Substitutions in a nanobody designed against an MTH865 family protein

The target was an MTH865 family protein from Haloarchaeobius.

Target sequence: MDDDAVERELRAQLTAALESAEYPVADPFDLVPAIPGGPQTRFEVGEERYSAMELAVRLADYQSFPYESVDEVVDDVIAAMREEGLL

Starting nanobody (VHH), numbered sequentially along the chain: QVQLVESGGGSVQPGESLRLSCQASGRYDWLYSMAWYRQAPGKQRELVARINFEDSTDYGDSAWGRFTISRDNTRNTVYLQMTSLNVEDTAVYYCNGRSVFPSRRGGGFDYWGRGTQVTVSS

Co-folded model of the target and the binder:
């Protein structure tokens, strides 16, 4: 699976997990608990899998609240994952 | 927010055992680790044991081979089983929880209980 396909599939997963929040979201308390599967929600990144809890811990310092839409959040999560070497 | 309440402390003789409990309430489902720390008079607070979200554990030097941390997710409770206690284990034992997001009241990502006294004396 090439890098573009990995990112595209990850974007779909993140969107599905984060679209349930009520936008705009002002802080992580309005975003993270809204994930329907909770902290055990899994995200596939190529051959790797990460839980929502693992990503929340590793990406905690990359937040840019408030977010106006799920697309803004997903863009930031993708960028943060690249900075951390997870993509 | 999260509240942590310790119990099970007390006075024992060297060689005896104690089991400490820490019960969490509030938004505990997004705590990514829980831990026991201790502070003896005149010493810095030190890690005794930690258990993360995936149940992996980490132990401080003072606990090596004698103490076990465990978690009961159905009761949202973390335990510290202490065996072969000696006088140097005398301390206040604190429960700690770490959240994935900062406290709205400040204080960072850590939540602390009030502590429970353990006294080991002959």
């Amino acid at each position: 699976m090439d890098d573009d396909a990995v990112e595209r599939e990850l974007r779909a997963q993140l969107t599905a997990a984060l679209e349930s929040a009520e936008y705009p979201v002002a802080d992580p308390f309005d975003l993270v608990p809204a994930i329907p599967g909770g902290p055990q929600t899994r995200f596939e990144v190529g051959e790797e899998r990460y839980s929502a809890m693992e990503l929340a811990v590793r990406l905690a310092d990359y937040q840019s609240f408030p977010y106006e839409s799920v697309d803004e959040v997903v863009d930031d999560v993708i960028a943060a994952m690249r900075e951390e070497g997870l993509l | 927010q999260v509240q942590l309440v310790e119990s099970g402390g007390g006075s024992v003789q060297p060689g005896e055992s104690l089991r400490l409990s820490c019960q969490a309430s509030g938004r505990y489902d997004w705590l990514y680790s829980m831990a026991w720390y201790r502070q003896a008079p005149g010493k810095q607070r030190e890690l005794v044991a930690r258990i993360n979200f995936e149940d992996s554990t980490d132990y401080g030097d003072s606990a090596w081979g004698r103490f076990t941390i465990s978690r009961d997710n159905t009761r949202n409770t973390v335990y510290l089983q202490m065996t072969s206690l000696n006088v140097e284990d005398t301390a206040v034992y604190y429960c700690n929880g770490r959240s994935v997001f900062p406290s709205r009241r400040g204080g960072g990502f850590d939540y602390w209980g009030r502590g429970t006294q353990v006294t080991v004396s002959s």

All structures and binding effects were predicted by computation, and none was measured experimentally.

1. W30I, in CDR1, was predicted to be damaging, and the starting design remained the parent. Nanobody Trp30 had lain against target Val32, Gly38, Pro39, Ala52 and Met53, whereas the variant could not be placed reliably. Isoleucine is also hydrophobic, but was probably too small to cover this broad nonpolar patch as the indole ring had.

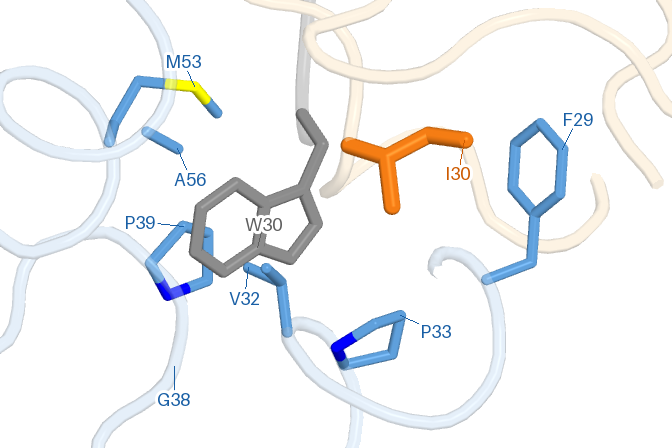
W30I, with the old side chain in gray, the new one in orange and target residues, including Val32, Pro39 and Met53, in blue. In every panel, a dashed line is a polar contact in that particular model; the text goes by what most predictions agree on, which may be fewer bonds.

2. D29I, F53Y and F109L together gave a poorer predicted binder and were dropped. In the parent, Asp29 had grazed target Pro39 and Met53, Phe53 in CDR2 had rested on target Pro39, Gln40 and Met53, and Phe109 in CDR3 had made no lasting contact. The variant's binding position was uncertain, so the loss could not be traced to any one substitution.

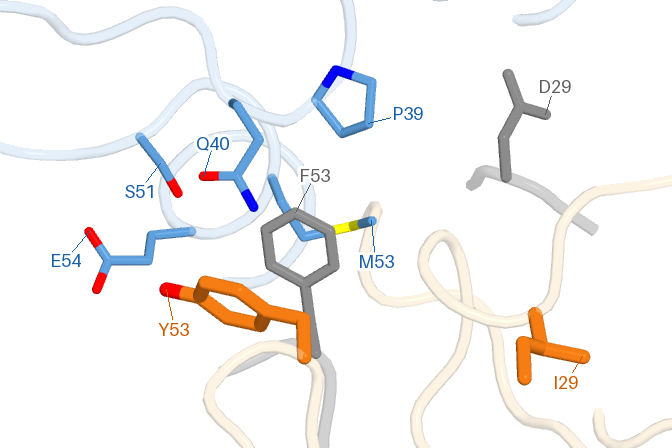
F53Y and D29I near target Pro39, Gln40 and Met53, with the variant laid onto the parent's pose.

3. F101R, in CDR3, was predicted to be harmful and was not kept. Nanobody Phe101 had packed against target Pro28 and Phe29, and with arginine no dependable complex emerged. A flexible, charged side chain was presumably a poor substitute for a flat nonpolar one against these rings.

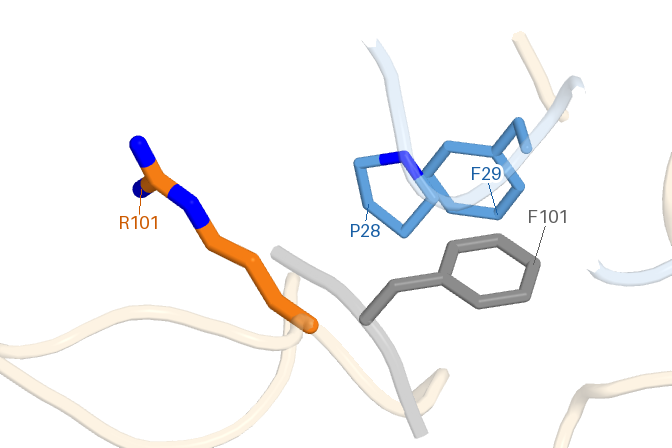
F101R beside target Pro28 and Phe29.

4. With Y32N, F53L and E54Y, the modelled interface deteriorated, and the parent stood. Nanobody Tyr32, in CDR1, had covered target Met53 and Val57, while nanobody Phe53 had also met target Met53. The variant had no well-defined placement. Losing both rings may have outweighed any relief from removing nanobody Glu54, which had sat near the like charge of target Glu54.

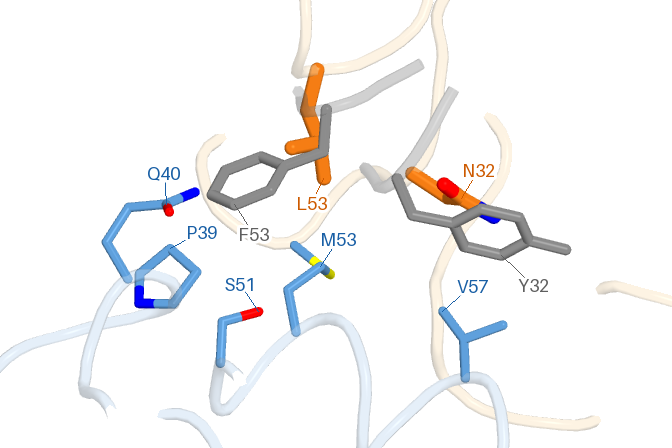
F53L and Y32N with target Pro39, Gln40, Met53 and Val57.

5. R27Y, V100P and Y111H produced a far better predicted binder, which became the parent. In CDR1, Tyr27 met target Phe29 and Pro33, as arginine had. In CDR3, Pro100 kept valine's contacts with target Ala56 and Val57 and added Met53, while position 111 stayed out of steady contact. Nanobody Asp29 and Trp30 gained packing against target Pro39 and Pro33, respectively, and nanobody Phe53 left target Pro39 and Gln40. Proline may have stiffened the loop in a suitable shape, but its effect was not isolated.

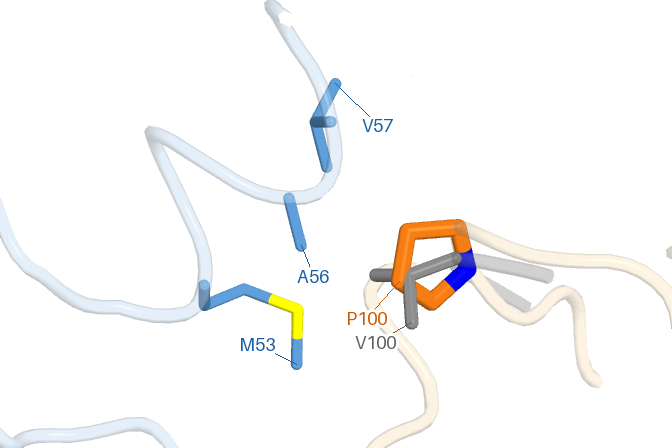
V100P against target Met53, Ala56 and Val57.

6. F53S, P100A and F101Q were predicted to be severely damaging and were discarded. The parent's Phe53 had touched target Met53, its Pro100 the helix bearing target Met53, Ala56 and Val57, and its Phe101 target Pro28, Phe29, Val32 and Pro33. The variant could not be positioned with confidence, plausibly because smaller or more polar side chains removed too much nonpolar surface at once.

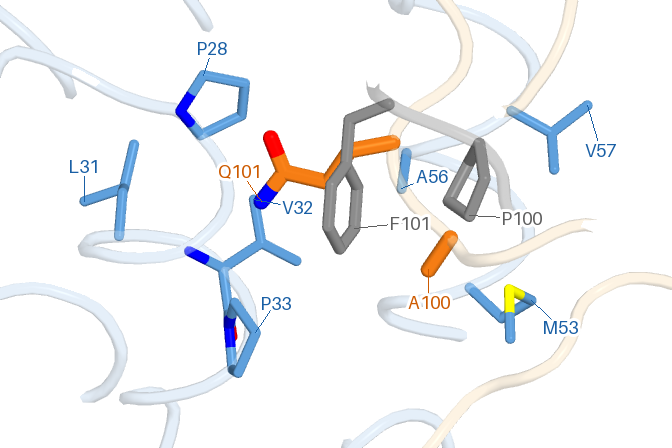
F101Q and P100A near target Pro28, Val32, Pro33 and Val57, with the variant superposed on the parent's pose.

7. S33T, R98V and P100V made the modelled interface deteriorate sharply, so the parent was retained. Nanobody positions 33 and 98 had no steady target contact before or after. Val100 reached only target Ala56, giving up Met53 and Val57, and nanobody Trp30 lost target Pro33. This suggested that proline fitted the helix better, although the other substitutions could have disturbed the loops indirectly.

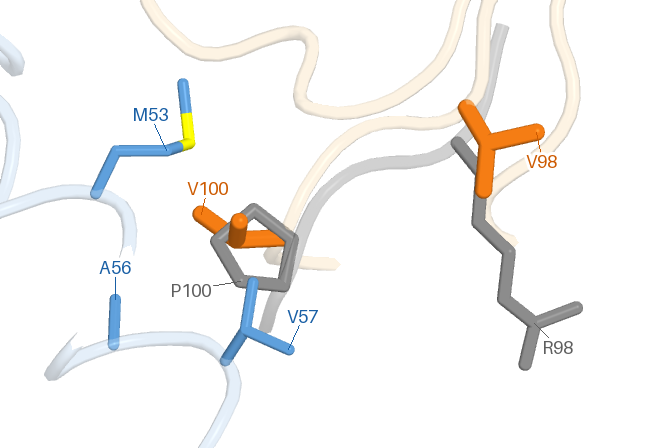
P100V and R98V with target Met53, Ala56 and Val57.

8. The variant carrying Y32I, F53Y and P100V was a poorer predicted binder and was set aside. Nanobody Ile32 only brushed target Val57, where tyrosine had covered both Met53 and Val57, and Val100 also lost target Met53. New contacts from nanobody Tyr53 to target Val57 and from Phe101 to target Gln63 apparently did not make up for the thinner packing around the methionine.

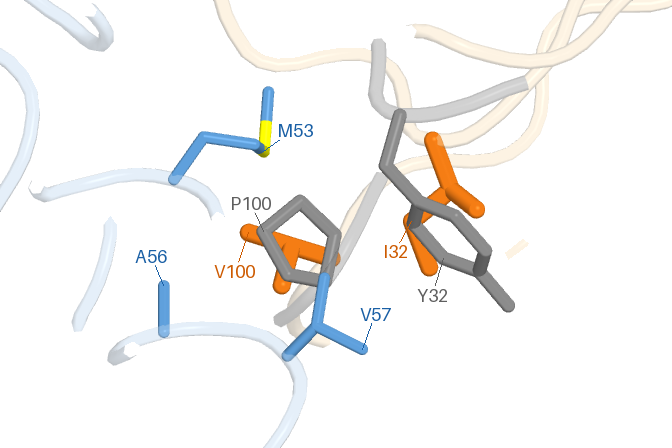
P100V and Y32I beside target Met53, Ala56 and Val57.

9. L31W, P102K and R104K were predicted to be harmful and were not adopted. Nanobody Trp31 skimmed target Met53 just as leucine had, and Lys104 preserved a backbone hydrogen bond to target Asp27. Lys102 kept only some of proline's faint contacts, those with target Pro28 and Gln63. Although nanobody Phe101 gained target Ala56, both Tyr27 and Trp30 lost target Pro33, suggesting that CDR1 sat less snugly.

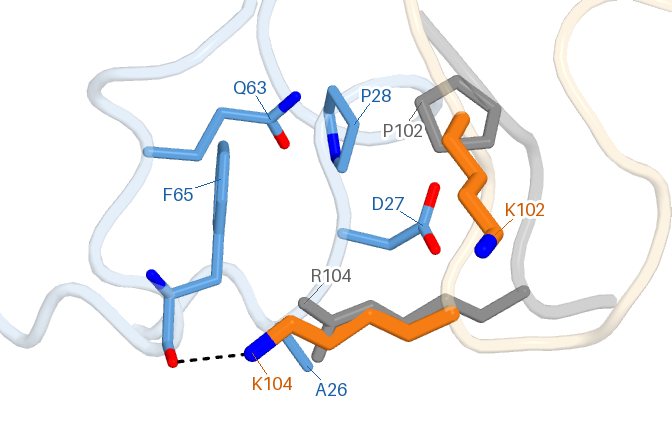
R104K and P102K near target Asp27, Pro28 and Gln63.

10. P102Y, S103R and R104Y, all in CDR3, were predicted to be tolerated, with no gain to displace the parent. Tyr102 formed a hydrogen bond to target Asp61. Arg103 exchanged serine's contact with target Phe29 for hydrogen bonds to the backbone of target Asp61 and Gln63. Tyr104 lay against target Asp27, Pro28, Gln63 and Phe65 in place of the earlier backbone hydrogen bond, while Pro100 lost target Met53. Gains and losses seemed to cancel.

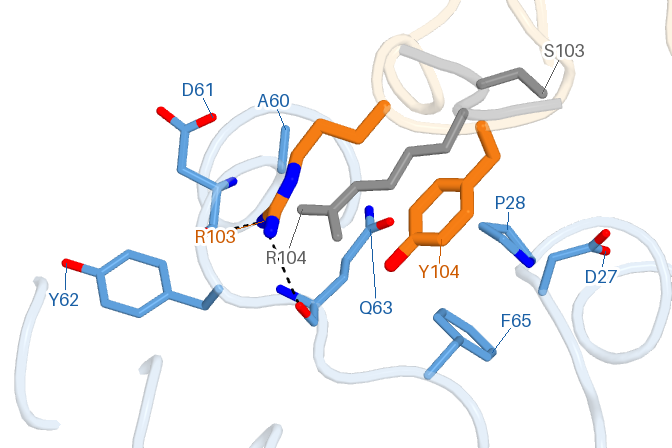
R104Y and S103R near target Asp27, Asp61, Gln63 and Phe65, with the parent laid onto the variant's pose.

11. Y27R, S99V and G108E left predicted binding about the same, and the parent was kept. Nanobody Arg27 retained tyrosine's contacts with target Phe29 and Pro33, perhaps because its long chain and flat guanidinium group can also lie along rings. In CDR3, Val99 merely grazed target Phe29, like serine, and position 108 remained unengaged. Nanobody Phe53 regained target Pro39 and Gln40 as nanobody Asp29 left that proline.

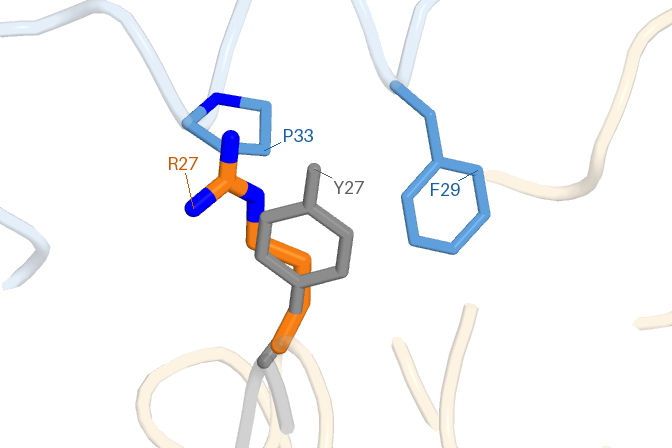
Y27R against target Phe29 and Pro33.

12. Y27W, S99G and F101M yielded a much poorer predicted binder, which was rejected. Nanobody Trp27 held target Phe29 but lost Pro33, and Gly99 gave up serine's light touch on target Phe29. Met101 kept target Pro28 but traded Phe29, Val32 and Pro33 for Ala56 and Ala60. Every substituted position thus lost some contact with the target helix carrying Phe29 and Pro33, a likely reason for the decline.

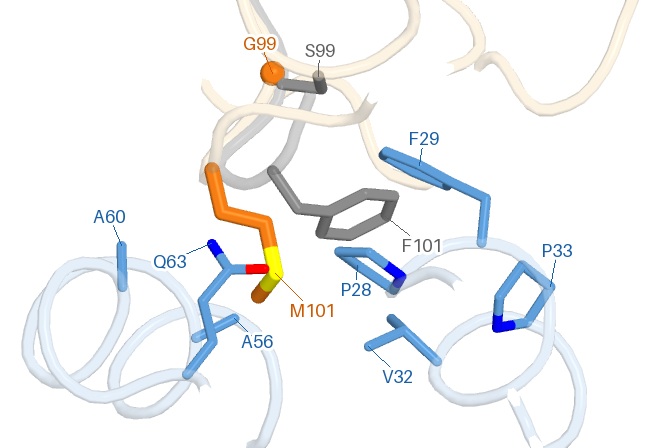
F101M and S99G with target Pro28, Phe29, Pro33, Ala56 and Ala60.

13. D29E, in CDR1, was predicted to be harmless but no better, leaving the parent unchanged. Glutamate rested on target Pro39 as aspartate had, and nanobody Tyr27 gained a hydrogen bond to the backbone of target Phe29. With charge and contact preserved, the extra methylene appeared to matter little.

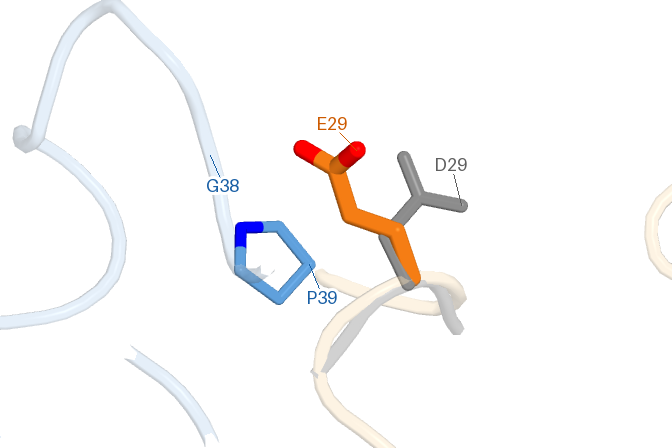
D29E beside target Gly38 and Pro39.

14. After F53V, S103T and R104D, the modelled interface deteriorated, and the variant was dropped. These nanobody positions had engaged target Met53, Phe29 and Asp27, respectively, and none now held a steady contact. Trp30 also lost target Pro33. Valine may have been too short to reach the methionine, and Asp104 may have been repelled by target Asp27.

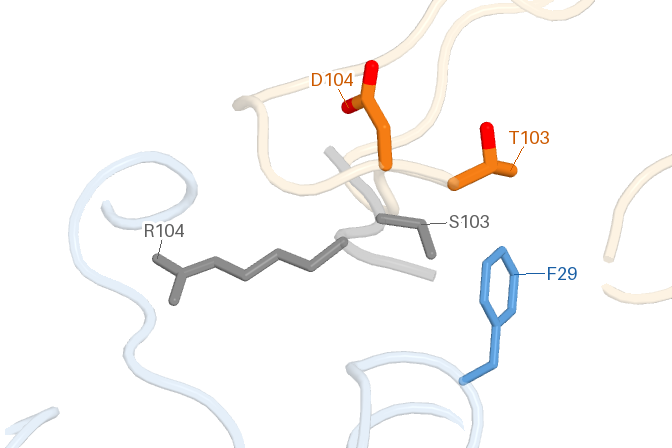
R104D and S103T with target Phe29, the parent superposed on the variant's pose.

15. Y27I, F53L and R104Q were predicted to be damaging and went no further. Nanobody Leu53 still met target Met53, but Ile27 kept only target Phe29, and Gln104 lost the backbone hydrogen bond to target Asp27. Trp30 came away from target Pro33 and Gly38, and Phe101 from target Phe29. A new backbone hydrogen bond from Pro100 to target Gln63 seemed insufficient to offset the looser aromatic packing.

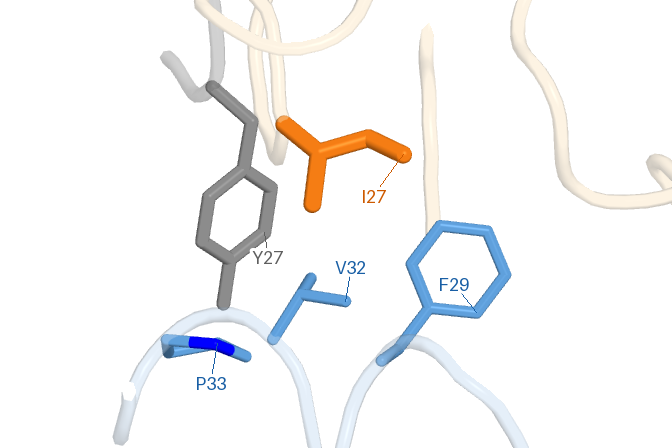
Y27I near target Phe29, Val32 and Pro33.

16. W30D, L31S and E54D were predicted to be very harmful, and the parent stood. Its Trp30 had spanned target Val32, Pro33, Ile35, Gly38, Pro39, Ala52 and Met53, while its Leu31 and Glu54 had made little or no contact. No reliable placement was found for the variant. Putting a small carboxylate on that nonpolar patch was the likeliest cause, consistent with the result for W30I alone.

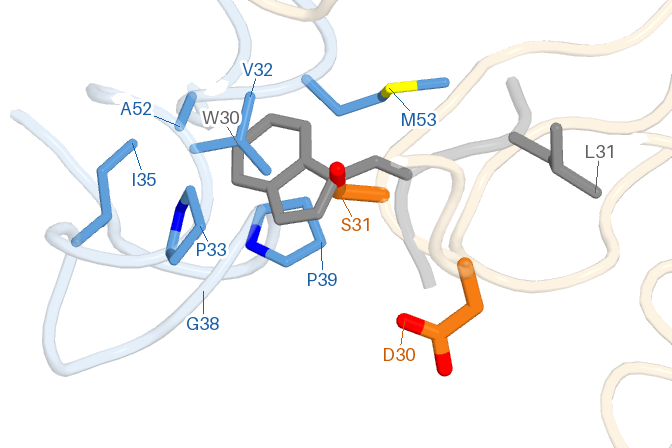
W30D and L31S with target Val32, Pro33, Ile35, Pro39 and Met53.

17. S99V alone was predicted to be advantageous and was carried into a new parent. Where serine had only brushed target Phe29, valine packed against the ring, and nanobody Arg104 gained contact with target Phe65. A branched nonpolar group probably suited the aromatic surface better than a hydroxyl. In variant 11 the same valine had not made this closer contact, so its companions there may have masked the benefit.

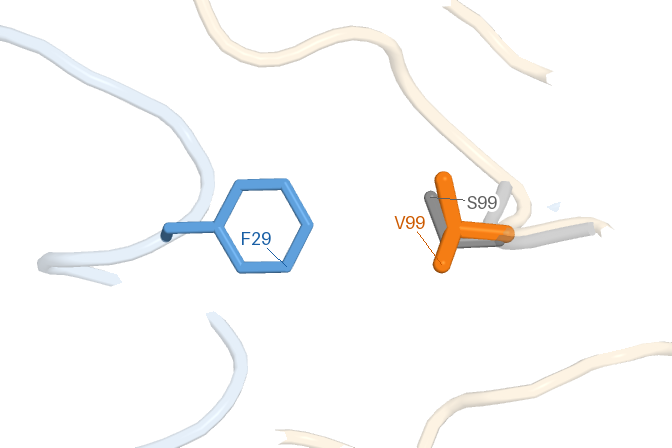
S99V beside target Phe29.

18. F53Y on its own was predicted to be neutral, and the parent was retained. In this parent, nanobody Phe53 touched target Pro39, Gln40 and Met53, whereas tyrosine touched only the methionine. The contacts with target Pro39 and Gln40 therefore appeared dispensable at this position.

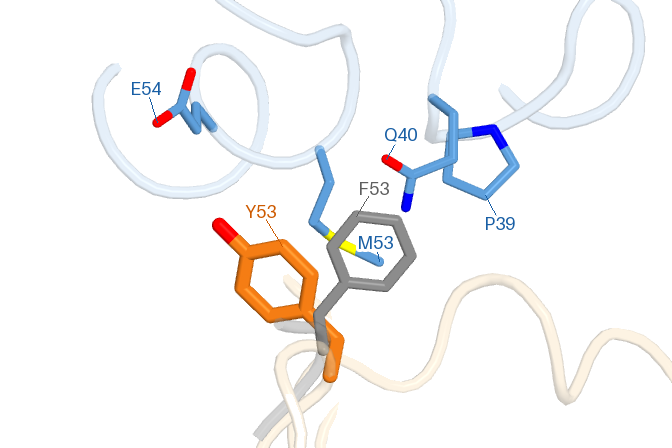
F53Y with target Pro39, Gln40, Met53 and Glu54.

19. With D29E, F53Y and R105S, the modelled interface improved, and all three were kept. Nanobody Glu29 stayed on target Pro39, and Tyr53 again met only target Met53. In CDR3, Ser105 gave up arginine's packing against target Asp27 and its salt bridge with target Asp30. Pro102 gained target Pro28, but Trp30 lost target Ile35, Pro100 lost target Met53, and Ser103 lost a hydrogen bond to target Asp27. These contacts did not explain the gain. D29E and F53Y had each been neutral alone, which pointed to R105S or to the combination, but R105S was never tried separately.

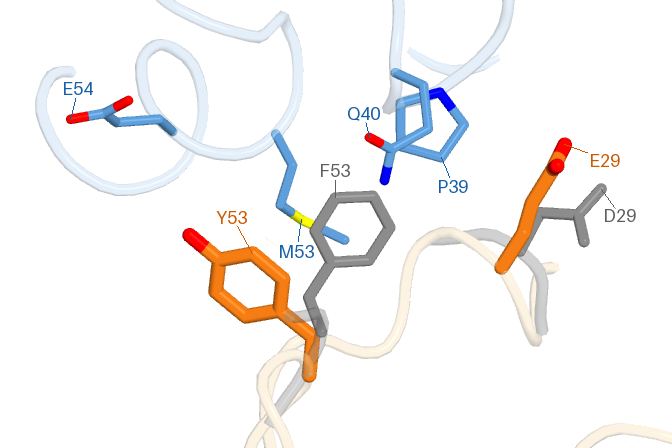
F53Y and D29E near target Pro39, Gln40 and Met53.

Variant 19 was the best design overall and a far better predicted binder than the start. It carried R27Y, D29E, F53Y, S99V, V100P, R105S and Y111H, and its interface was modelled with confidence.

Final sequence: QVQLVESGGGSVQPGESLRLSCQASGYYEWLYSMAWYRQAPGKQRELVARINYEDSTDYGDSAWGRFTISRDNTRNTVYLQMTSLNVEDTAVYYCNGRVPFPSRSGGGFDHWGRGTQVTVSS

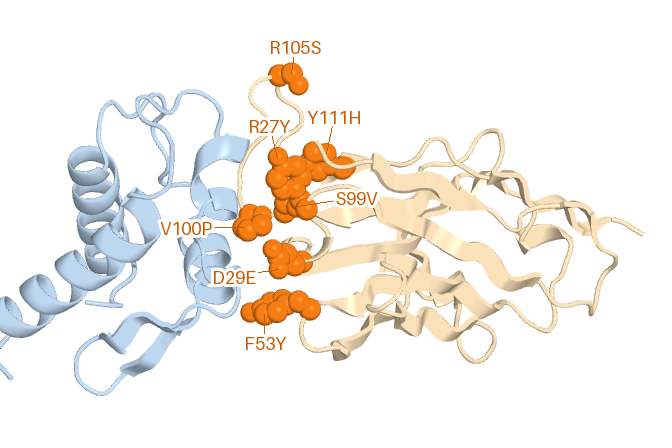
The whole final complex, with the target in pale blue, the nanobody in pale orange and side chains that differ from the start as orange spheres.

Although the target is rich in acidic residues, the predictions favored a binder that covered its nonpolar surface, formed by the helical stretches from Pro28 to Pro33 and from Ala52 to Val57 and by the loop at Gly38 and Pro39. The clearest needs were aromatic: nanobody Trp30 across the patch around target Val32, Pro39 and Met53, and Phe101 against target Pro28, Phe29, Val32 and Pro33. A small hydrophobic valine at nanobody position 99, against target Phe29, was the only substitution predicted to help on its own.

On the less direct evidence of combined substitutions, the predictions favored a rigid Pro100 against target Ala56 and Val57, and Tyr32 over target Met53 and Val57. Nanobody position 27 accepted tyrosine or arginine, both of which reached target Phe29 and Pro33. Position 53 accepted phenylalanine or tyrosine against target Met53, and position 29 either acidic residue beside target Pro39.

The predictions disfavored smaller or charged replacements for nanobody Trp30 and Phe101, and combinations that pulled CDR1 off target Pro33 or placed an acid near target Asp27. Polar contacts were a weaker guide, since new hydrogen bonds from nanobody positions 102 and 103 brought no net predicted gain, and the best design did without the salt bridge at position 105.